The binder, an antibody Fv, covers a patch of a bacterial inorganic pyrophosphatase built from strands and loops, with a short stretch of helix. This surface mixes acidic, basic and aromatic side chains. All structures and outcomes here come from computer modelling, and none has been tested by experiment.

Target sequence: MEYNPQFWQALDQLLARSALVIDRPKGSSHPRFPEMVYPLDYGYLENTASMDGEGVDVWVGTAQPPALDGLLWVVDLPKGDVEVKLLYGCTPQERELAFQFQNRPPYLLAQLALRPVAPLEKS

Starting design: VH: QVQLKESGPGLVAPSQSLSITCTVSGFSLTIYSVHWVRQPPGKGLEWLGVIARSSVAHYNSALMSRVSISKDNSKSQVFLKMKSLQTDDTAMYYCARADYDFLTGDRIIDYWGQGTSVTVSS VL: QAVVTQESALTTSPGETVTLTCRSSTGAIPGGGRVNWVQEKPDHLFTGLIGGTSYRIPGVPARFSGSLIGDKAALTITGAQTEDEAIYFCALRYGPTWVFGGGTKLTVL

Predicted complex (target, then binder):
């Protein structure tokens, strides 16, 4: 299923007007599970809130120029929660790393939703 | 060392406004959220609100017309403001830190300030 | 407006196991990390015990544990000590907001 272009454009506007704060740098350890090392920078958008009251979460990759590449939907079955995580500036390999970090069956189930790439046109 | 310390006016006349500052040390307000909670004399705890890491505040719906929470990340300060105080707003006022675990979504309310007493009396 | 209900008072003896409960007026508490437990000792000394429903905060004695039992959240003290005499509050998260229970006064005789 494809998301409509206006949805992606609205997320672009959210990213553009919100400061991105990294609070879990690549290579840092999870505070409760020290063996879980963050494969990418991870943070949130200032002045935003998701349904749990915290800011909208973002995985940040190394692609230049950075762009919103897609989403991760994460279902947390023990809590009965669904959350969205933005993928910003993520290469294909980095999107896979973020997915693998978040997808922890049977408890946490992630789904990757990729933003469509506009077809290249010769001018 | 994680510390939170409330500083407030002590005595407030009815119908006046209250401003309390929570000064934190040993952690960053860009990583942790801060809750405001009060305890009237001889009573339990009443949650007033929280300011999220993202600087968005959320409030107890019964009080939200009178309560405002803000922060200054660079000064490590969180501010509680209440207007139109009455005698039943007399309480100990606390700030408390909460960890947000982005992987699990858990909220861990761990460190509390020692509180500041506010008496509303003419 | 949700109401969070706790036992008003419980009495136990040193070495006994006691369970405090926390109930939401909205029904069963969802699994996962919506529950916090906080201890109040004399002179308004508040400390976090349990967050994320079952995560014991570092420095909290191992005799404290958190769980869900049926529709309720539970704080269990396995082998109660005299210093555990305190008031215990649960806090439940509802979306971005929180509600505290009325508190349970635990007496250890």
């Amino acid at each position: 299923m494809e998301y409509n272009p206006q949805f992606w454009q609205a997320l672009d506007q959210l990213l553009a007007r919100s400061a991105l704060v990294i609070d879990r740098p690549k290579g840092s350890s999870h505070p409760r599970f020290p063996e879980m090392v963050y494969p990418l920078d991870y943070g949130y958008l200032e002045n935003t809130a998701s349904m749990d009251g915290e800011g909208v979460d973002v995985w940040v990759g190394t692609a230049q120029p950075p762009a919103l590449d897609g989403l991760l939907w994460v279902v947390d079955l023990p809590k009965g929660d669904v959350e969205v995580k933005l993928l910003y500036g993520c290469t294909p390999q980095e999107r896979e790393l973020a997915f693998q970090f978040q997808n922890r069956p049977p408890y946490l189930l992630a789904q990757l939703a990729l933003r469509p790439v506009a077809p290249l046109e010769k001018s | 060392q994680v510390q939170l310390k409330e500083s407030g006016p002590g005595l407030v006349a009815p119908s006046q406004s209250l401003s309390i500052t929570c000064t934190v040390s040993g952690f960053s307000l860009t990583i942790y959220s801060v809750h405001w909670v009060r305890q009237p004399p001889g009573k339990g705890l009443e949650w007033l609100g929280v300011i999220a890491r993202s600087s968005v505040a959320h409030y107890n719906s019964a009080l939200m017309s009178r309560v405002s929470i803000s922060k200054d990340n660079s000064k490590s300060q969180v501010f509680l403001k209440m207007k139109s105080l009455q005698t039943d707003d007399t309480a100990m006022y606390y700030c408390a830190r909460a960890d947000y675990d982005f992987l699990t979504g858990d909220r861990i309310i761990d460190y509390w300030g020692q509180g500041t007493s506010v008496t509303v009396s003419s | 407006q949700a109401v969070v209900t706790q036992e008003s008072a419980l009495t136990t003896s040193p070495g006994e196991t006691v369970t405090l409960t926390c109930r939401s007026s909205t029904g069963a508490i969802p699994g996962g990390g919506r529950v916090n437990w906080v201890q109040e000792k004399p002179d308004h000394l508040f400390t976090g015990l349990i967050g994320g429903t079952s995560y014991r905060i570092p420095g909290v004695p191992a005799r404290f544990s958190g769980s869900l039992i049926g529709d309720k959240a539970a704080l269990t003290i396995t082998g109660a000590q005299t210093e555990d005499e305190a008031i215990y509050f649960c806090a439940l998260r509802y979306g971005p907001t929180w509600v505290f229970g009325g508190g349970t006064k635990l007496t250890v005789l």

Residues are numbered sequentially along each chain, without an antibody numbering scheme. Each design is made from, and compared with, the template: the best design so far, initially the starting one.

## Design 1

What do heavy-chain S54L in CDR-H2 and Y100N in CDR-H3 do?

Result: Predicted affinity falls sharply. In the template, heavy-chain S54 lies against target Y44 and E46 and hydrogen-bonds to the backbone of target N47 and T48, while heavy-chain Y100 rests on target E54. Leucine may be too bulky for the serine's niche, but the mutant has no reliably modelled placement to confirm this.

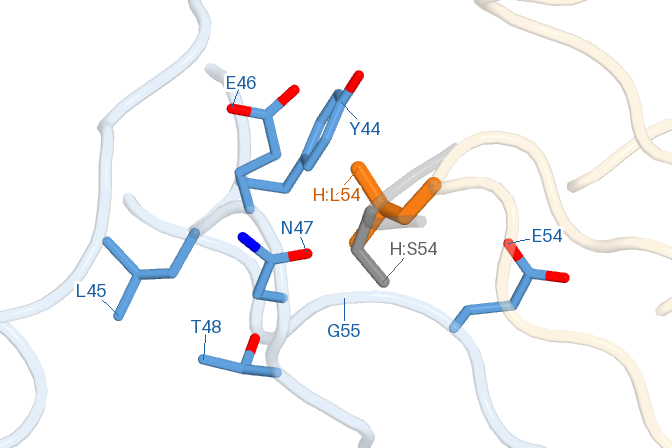
Heavy-chain S54L near target Y44, E46, N47 and T48, with the old side chain gray, the new one orange and target residues blue. The close-ups each come from a single predicted structure, whose polar contacts are dashed; only those that persist from model to model count as bonds in the text.

## Design 2

How do heavy-chain F102G and L103F, neighbors in CDR-H3, fare?

Result: The design ranks higher. Glycine gives up packing on target R24 and Y42, but its backbone keeps a hydrogen bond to target K85 and adds one to Y42. Phenylalanine retains leucine's contacts with target H30, M36 and F101 and also reaches Q102, R104 and L108. The ring probably fills this partly hydrophobic site better, perhaps helped by glycine's flexibility. Both mutations enter the template.

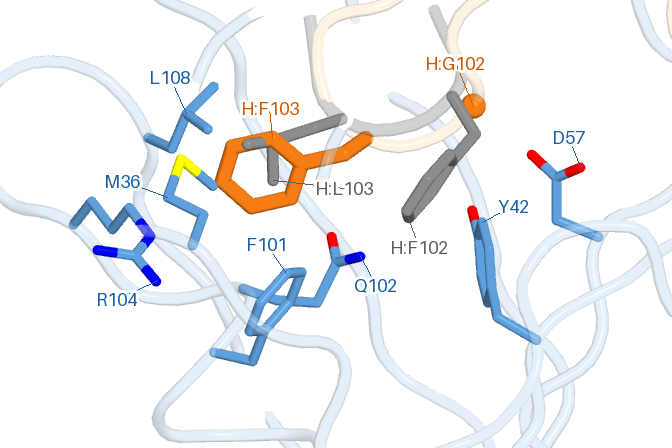
Heavy-chain F102G and L103F with target M36, Y42, F101, Q102, R104 and L108.

## Design 3

What follows from heavy-chain S33I in CDR-H1 with light-chain G95Y in CDR-L3?

Result: The pair is expected to reduce affinity. Isoleucine, like serine, only grazes target E54. Tyrosine turns a faint contact into packing and hydrogen bonds along target S50 to G53. However, heavy-chain G102 loses its backbone bonds and heavy-chain F103 loses target Q102, so disturbing CDR-H3 may outweigh the gain. The template stays.

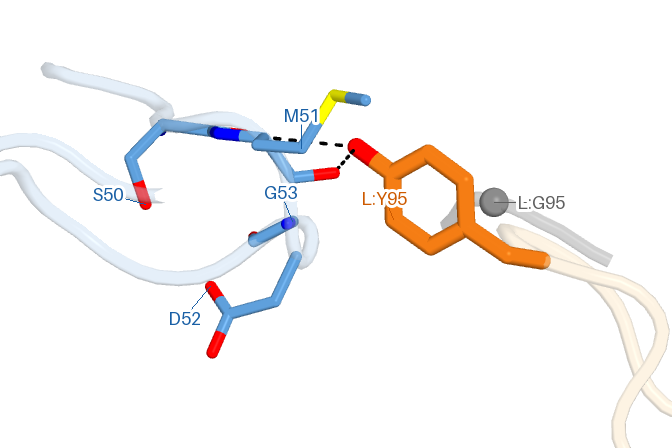
Light-chain G95Y beside target S50, M51, D52 and G53.

## Design 4

Do heavy-chain F103L and T104D in CDR-H3 change the ranking?

Result: It stays about level, and neither is kept. Leucine touches target Y38, F101 and Q102, a smaller area than the ring covers. Aspartate replaces threonine's hydrogen bond to target R32 with a salt bridge and also bonds to target H30, while heavy-chain D101 shifts from those residues to target R24 and Y38. Polar gains may offset lost packing.

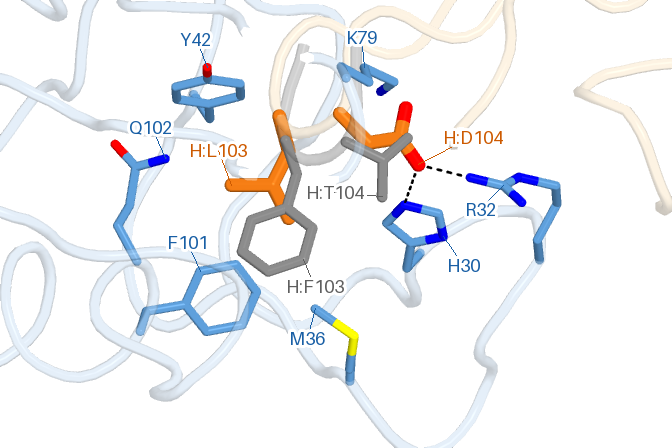
Heavy-chain F103L and T104D with target H30, R32, M36, K79 and F101.

## Design 5

What happens with heavy-chain S54D and, in CDR-L1, light-chain R34W?

Result: The design ranks far lower and is dropped. Aspartate keeps serine's contacts and adds target G55, but brings a negative charge beside target E46, which loses its hydrogen bond to heavy-chain S55. Tryptophan packs on target K79, giving up arginine's bond to that backbone and its salt bridge to target D81. Charge repulsion is plausible, though either mutation could be responsible.

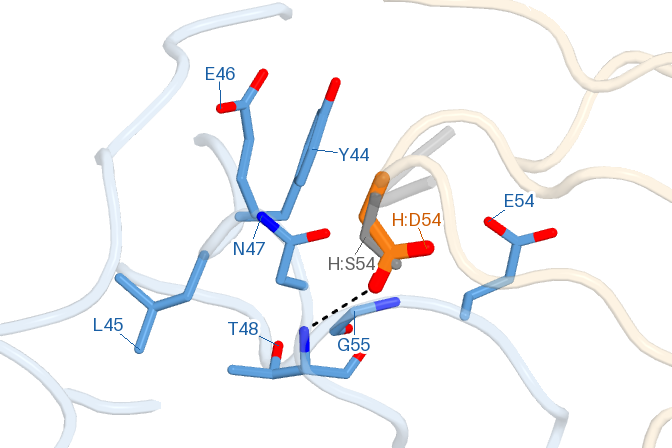
Heavy-chain S54D among target Y44, E46, T48 and G55.

## Design 6

What is the effect of heavy-chain V56G in CDR-H2 and light-chain Y55N in CDR-L2?

Result: Predicted affinity falls. Valine covers target N47, T48 and A49, where glycine makes no lasting contact. Tyrosine lies against target R32, which asparagine hardly reaches. Both mutations remove packing surface, the likely cost, and the template is unchanged.

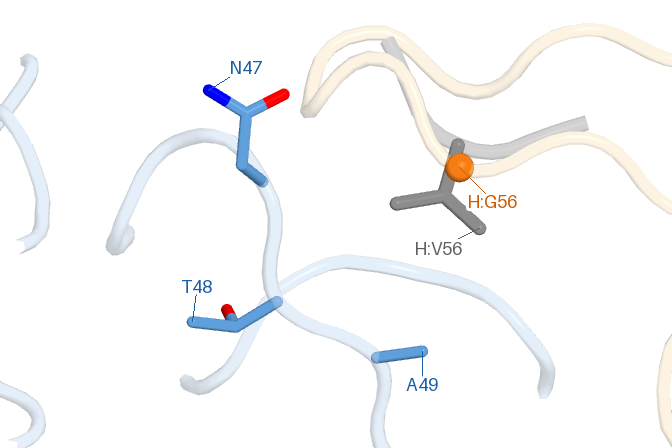
Heavy-chain V56G next to target N47, T48 and A49.

## Design 7

How does the antibody respond to heavy-chain R107H in CDR-H3 and light-chain R34Y?

Result: Predicted affinity rises, and both mutations are carried forward. Histidine still packs on target D52, without arginine's salt bridge or hydrogen bond. Tyrosine packs on target K79, while the salt bridges from light-chain R34 and R93 to target D81 disappear. These contacts do not readily explain the gain, although removing a positive charge near target K79 may help.

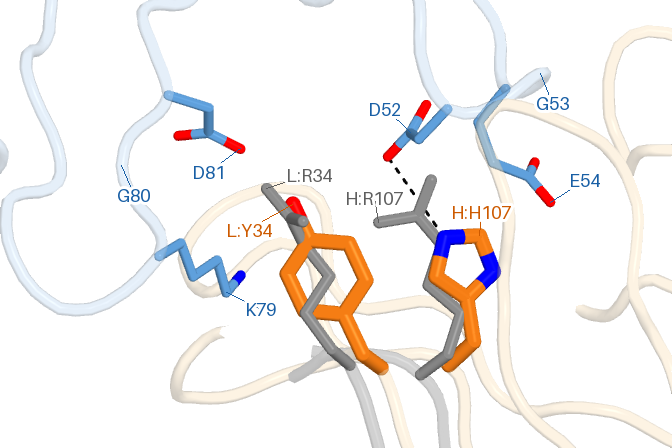
Heavy-chain R107H and light-chain R34Y with target D52, E54, K79 and D81.

## Design 8

Where does a design with heavy-chain D99E and F103L, both in CDR-H3, rank?

Result: It ranks about the same, so the template stands. Glutamate, like aspartate, only brushes target R24, and now P31 too. Leucine holds target H30 and F101 but releases M36, Q102 and L108. The smaller side chain seems tolerable here, unless the glutamate masks a cost.

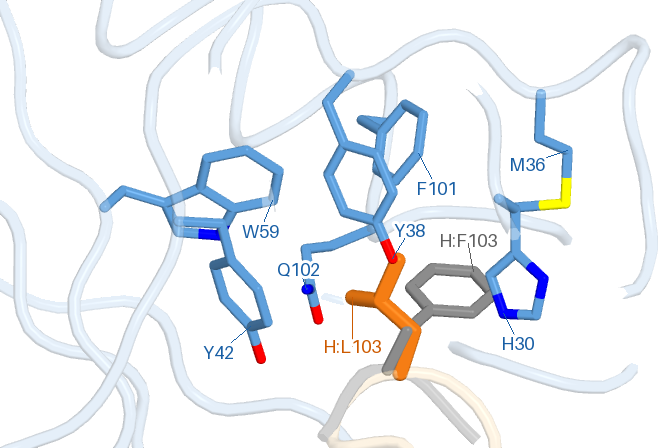
Heavy-chain F103L near target H30, M36, F101 and Q102.

## Design 9

What if heavy-chain D99E is paired with light-chain G32S in CDR-L1?

Result: This combination is expected to enhance affinity. Glutamate again stays at the fringe of target R24 and P31. Where glycine only skims target K79, serine packs on target P78 and takes over a backbone hydrogen bond to it from light-chain G31. That closer fit may explain the gain, though serine is not tested alone. Both join the template.

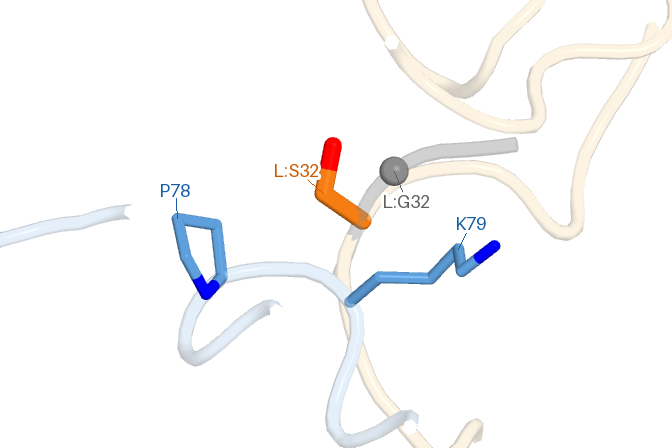
Light-chain G32S beside target P78 and K79.

## Design 10

What comes of restoring the arginines with heavy-chain H107R and light-chain Y34R?

Result: The design ranks lower, and the template holds. Heavy-chain R107 regains its salt bridge to target D52 but lacks histidine's packing on target E54. Light-chain R34 keeps the hydrogen bond to the target K79 backbone but loses tyrosine's packing. As in Design 7, the rings together seem to suit these loops better than two long, charged side chains.

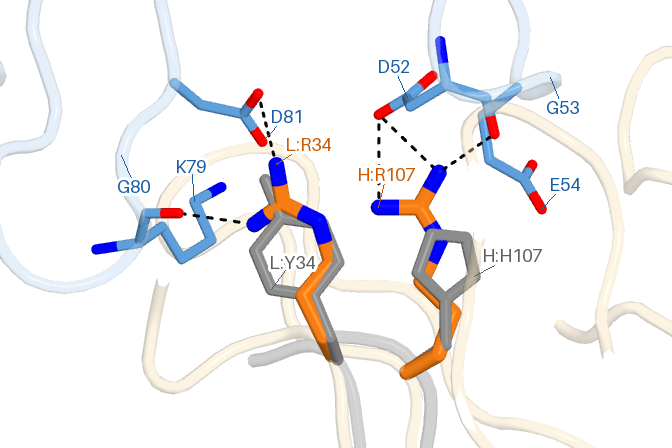
Heavy-chain H107R and light-chain Y34R with target D52, E54 and K79.

## Design 11

How do heavy-chain S54T and, in CDR-H3, D101G affect the prediction?

Result: They are expected to reduce affinity and are discarded. Threonine reproduces serine's contacts. Glycine loses aspartate's hydrogen bond and packing with target H30 and its salt bridge to target R32, although heavy-chain E99 picks up that arginine. Heavy-chain G102 also loses its bond to target K85. The missing aspartate is the likelier cause.

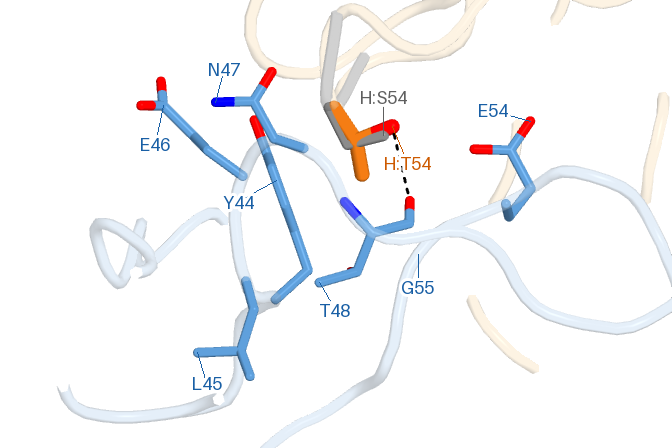
Heavy-chain S54T near target Y44, E46, N47 and T48.

## Design 12

What do heavy-chain I31P in CDR-H1 and heavy-chain S54G bring?

Result: Predicted affinity is essentially unchanged, and neither is adopted. Position 31 stays peripheral, exchanging a light touch on target D23 for one on Y44. Glycine retains only the backbone bond to target N47. Heavy-chain R53 loses its salt bridge to target E54, while heavy-chain S33 gains a hydrogen bond there. Smallness may matter more at position 54 than serine's hydroxyl.

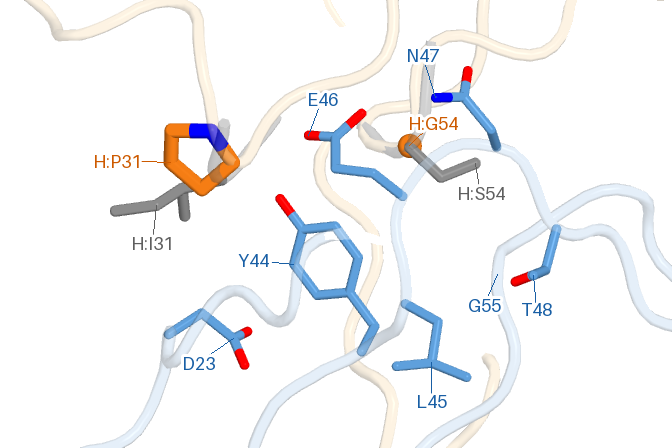
Heavy-chain S54G and I31P with target D23, Y44, E46 and N47.

## Design 13

What is the outcome of two conservative mutations, heavy-chain D101E and light-chain Y55F?

Result: Predicted affinity drops, so the template remains. Phenylalanine packs on target R32 as tyrosine does. Glutamate keeps target H30 and adds a hydrogen bond to Y38, but loses the salt bridge to R32. Its extra length may misplace the charge, though the lost tyrosine hydroxyl could also matter.

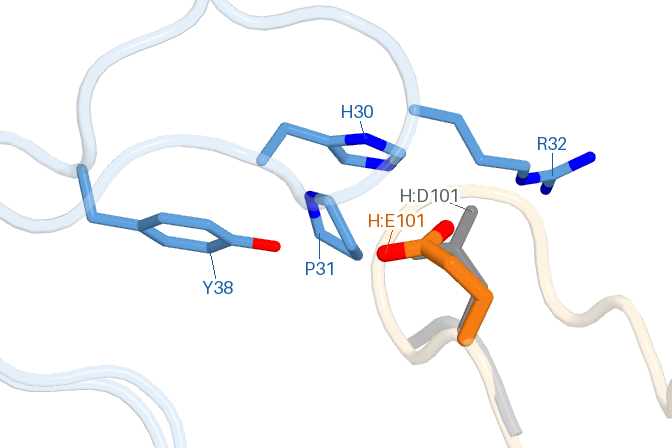
Heavy-chain D101E among target H30, P31, R32 and Y38.

## Design 14

How does a design with heavy-chain R53F in CDR-H2 and light-chain Y34F perform?

Result: It ranks much lower and is set aside. In the template, heavy-chain R53 forms salt bridges with target D23 and E54 and lies on target Y44, while light-chain Y34 packs and hydrogen-bonds at target K79. The mutant cannot be placed with confidence. Losing the positive charge at an acidic site is the probable, but unproven, cause.

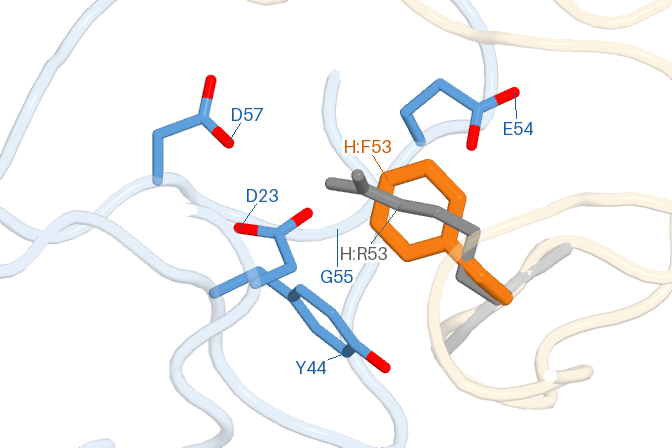
Heavy-chain R53F near target D23, Y44, E54 and D57.

## Design 15

What do heavy-chain T104E and D106Y in CDR-H3 do together?

Result: Predicted affinity rises, and both pass into the template. Threonine makes only glancing contacts, whereas glutamate forms a salt bridge with target R32 and hydrogen-bonds to target H30 and K79. Tyrosine trades aspartate's salt bridge to R32 for packing on K79, and heavy-chain E99 also engages R32. The arginine thus has new acidic partners while a ring covers the lysine, which plausibly explains the gain.

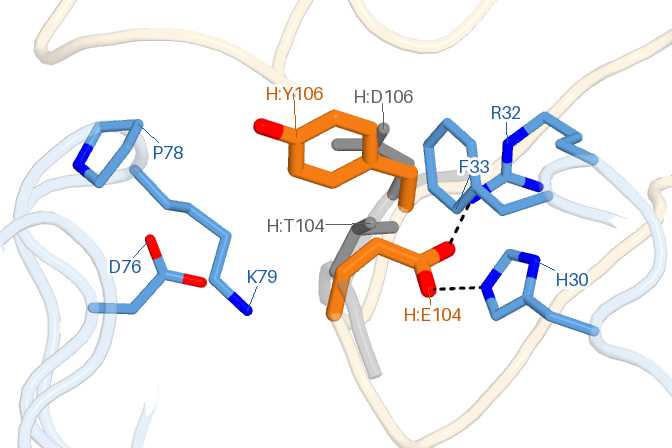
Heavy-chain T104E and D106Y with target H30, R32 and K79.

## Design 16

What results from heavy-chain S55G in CDR-H2 and light-chain P96G in CDR-L3?

Result: A large reduction in affinity is expected, and neither is retained. Heavy-chain G55 lacks serine's hydrogen bond to target E46, and heavy-chain V56 slips off target A49. Light-chain position 96 only skirts target M51 to G53, before and after. Besides the lost bond, the glycines may loosen both loops.

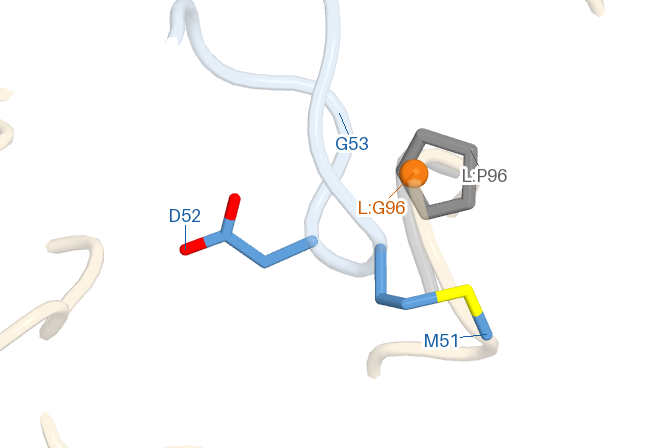
Light-chain P96G beside target M51, D52 and G53.

## Design 17

How do heavy-chain A52K in CDR-H2 and heavy-chain F103M compare with the template?

Result: Predicted affinity falls steeply, and both are rejected. Lysine adds a salt bridge to target E54, where alanine simply packs, but heavy-chain R53 loses its backbone bond to that residue. Methionine keeps target H30, M36 and F101 and loses Q102, R104 and L108. Since leucine at 103 appears tolerated, crowding by lysine is a reasonable suspect, though the contacts cannot settle it.

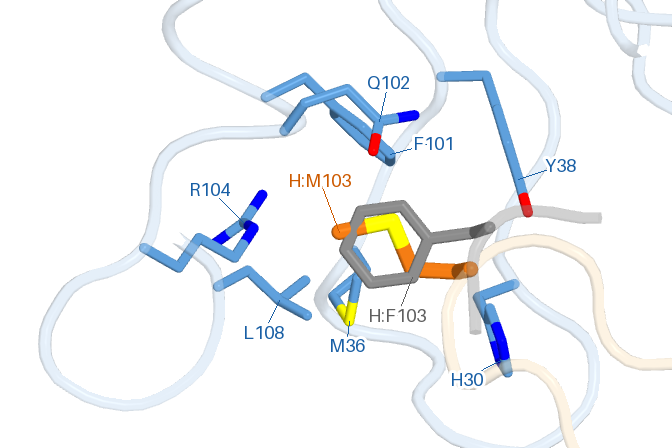
Heavy-chain F103M with target H30, M36, F101, Q102, R104 and L108.

## What the target wants

Design 15 is the best overall and ranks far above the start, with a confidently predicted interface. It carries heavy-chain D99E, F102G, L103F, T104E, D106Y and R107H, and light-chain G32S and R34Y.

Final design: VH: QVQLKESGPGLVAPSQSLSITCTVSGFSLTIYSVHWVRQPPGKGLEWLGVIARSSVAHYNSALMSRVSISKDNSKSQVFLKMKSLQTDDTAMYYCARAEYDGFEGYHIIDYWGQGTSVTVSS VL: QAVVTQESALTTSPGETVTLTCRSSTGAIPGSGYVNWVQEKPDHLFTGLIGGTSYRIPGVPARFSGSLIGDKAALTITGAQTEDEAIYFCALRYGPTWVFGGGTKLTVL

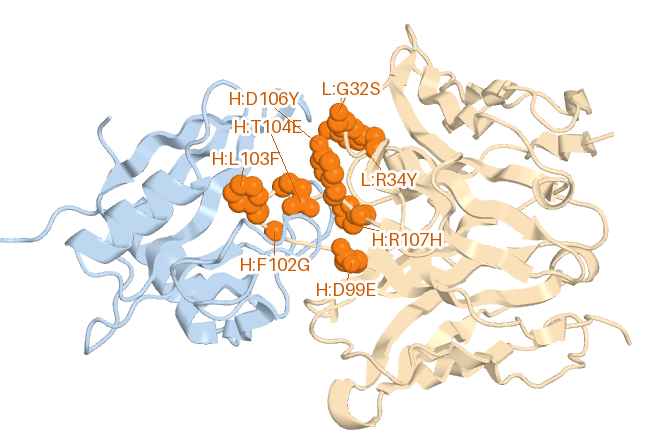
The whole final complex, with the target pale blue, the binder pale orange and side chains that differ from the start as orange spheres.

Because mutations come in pairs, single-position preferences are inferences. In CDR-H2, the predictions favor heavy-chain R53 against target D23 and E54, flanked by small residues at 52 and 54. Heavy-chain S55 supplies a hydroxyl for target E46, and heavy-chain V56 covers target N47 to A49.

In CDR-H3, they favor acids at 99, 101 and 104 facing target R24, H30 and R32, with aspartate at 101. Glycine at 102 bonds through its backbone to target Y42 and K85. Position 103 needs a hydrophobic side chain near target M36 and F101, with phenylalanine reaching furthest. Rings suit the surrounding loops: heavy-chain Y106 and light-chain Y34 on target K79, heavy-chain Y100 and H107 on target D52, and light-chain Y55 on target R32. Light-chain S32 fits against target P78.

The predictions disfavor bulk or added charge at heavy-chain 52 and 54, removing the side chains at heavy-chain 55, 56 or 101, and restoring both arginines at heavy-chain 107 and light-chain 34. Extra contacts, even salt bridges, do not by themselves raise predicted affinity.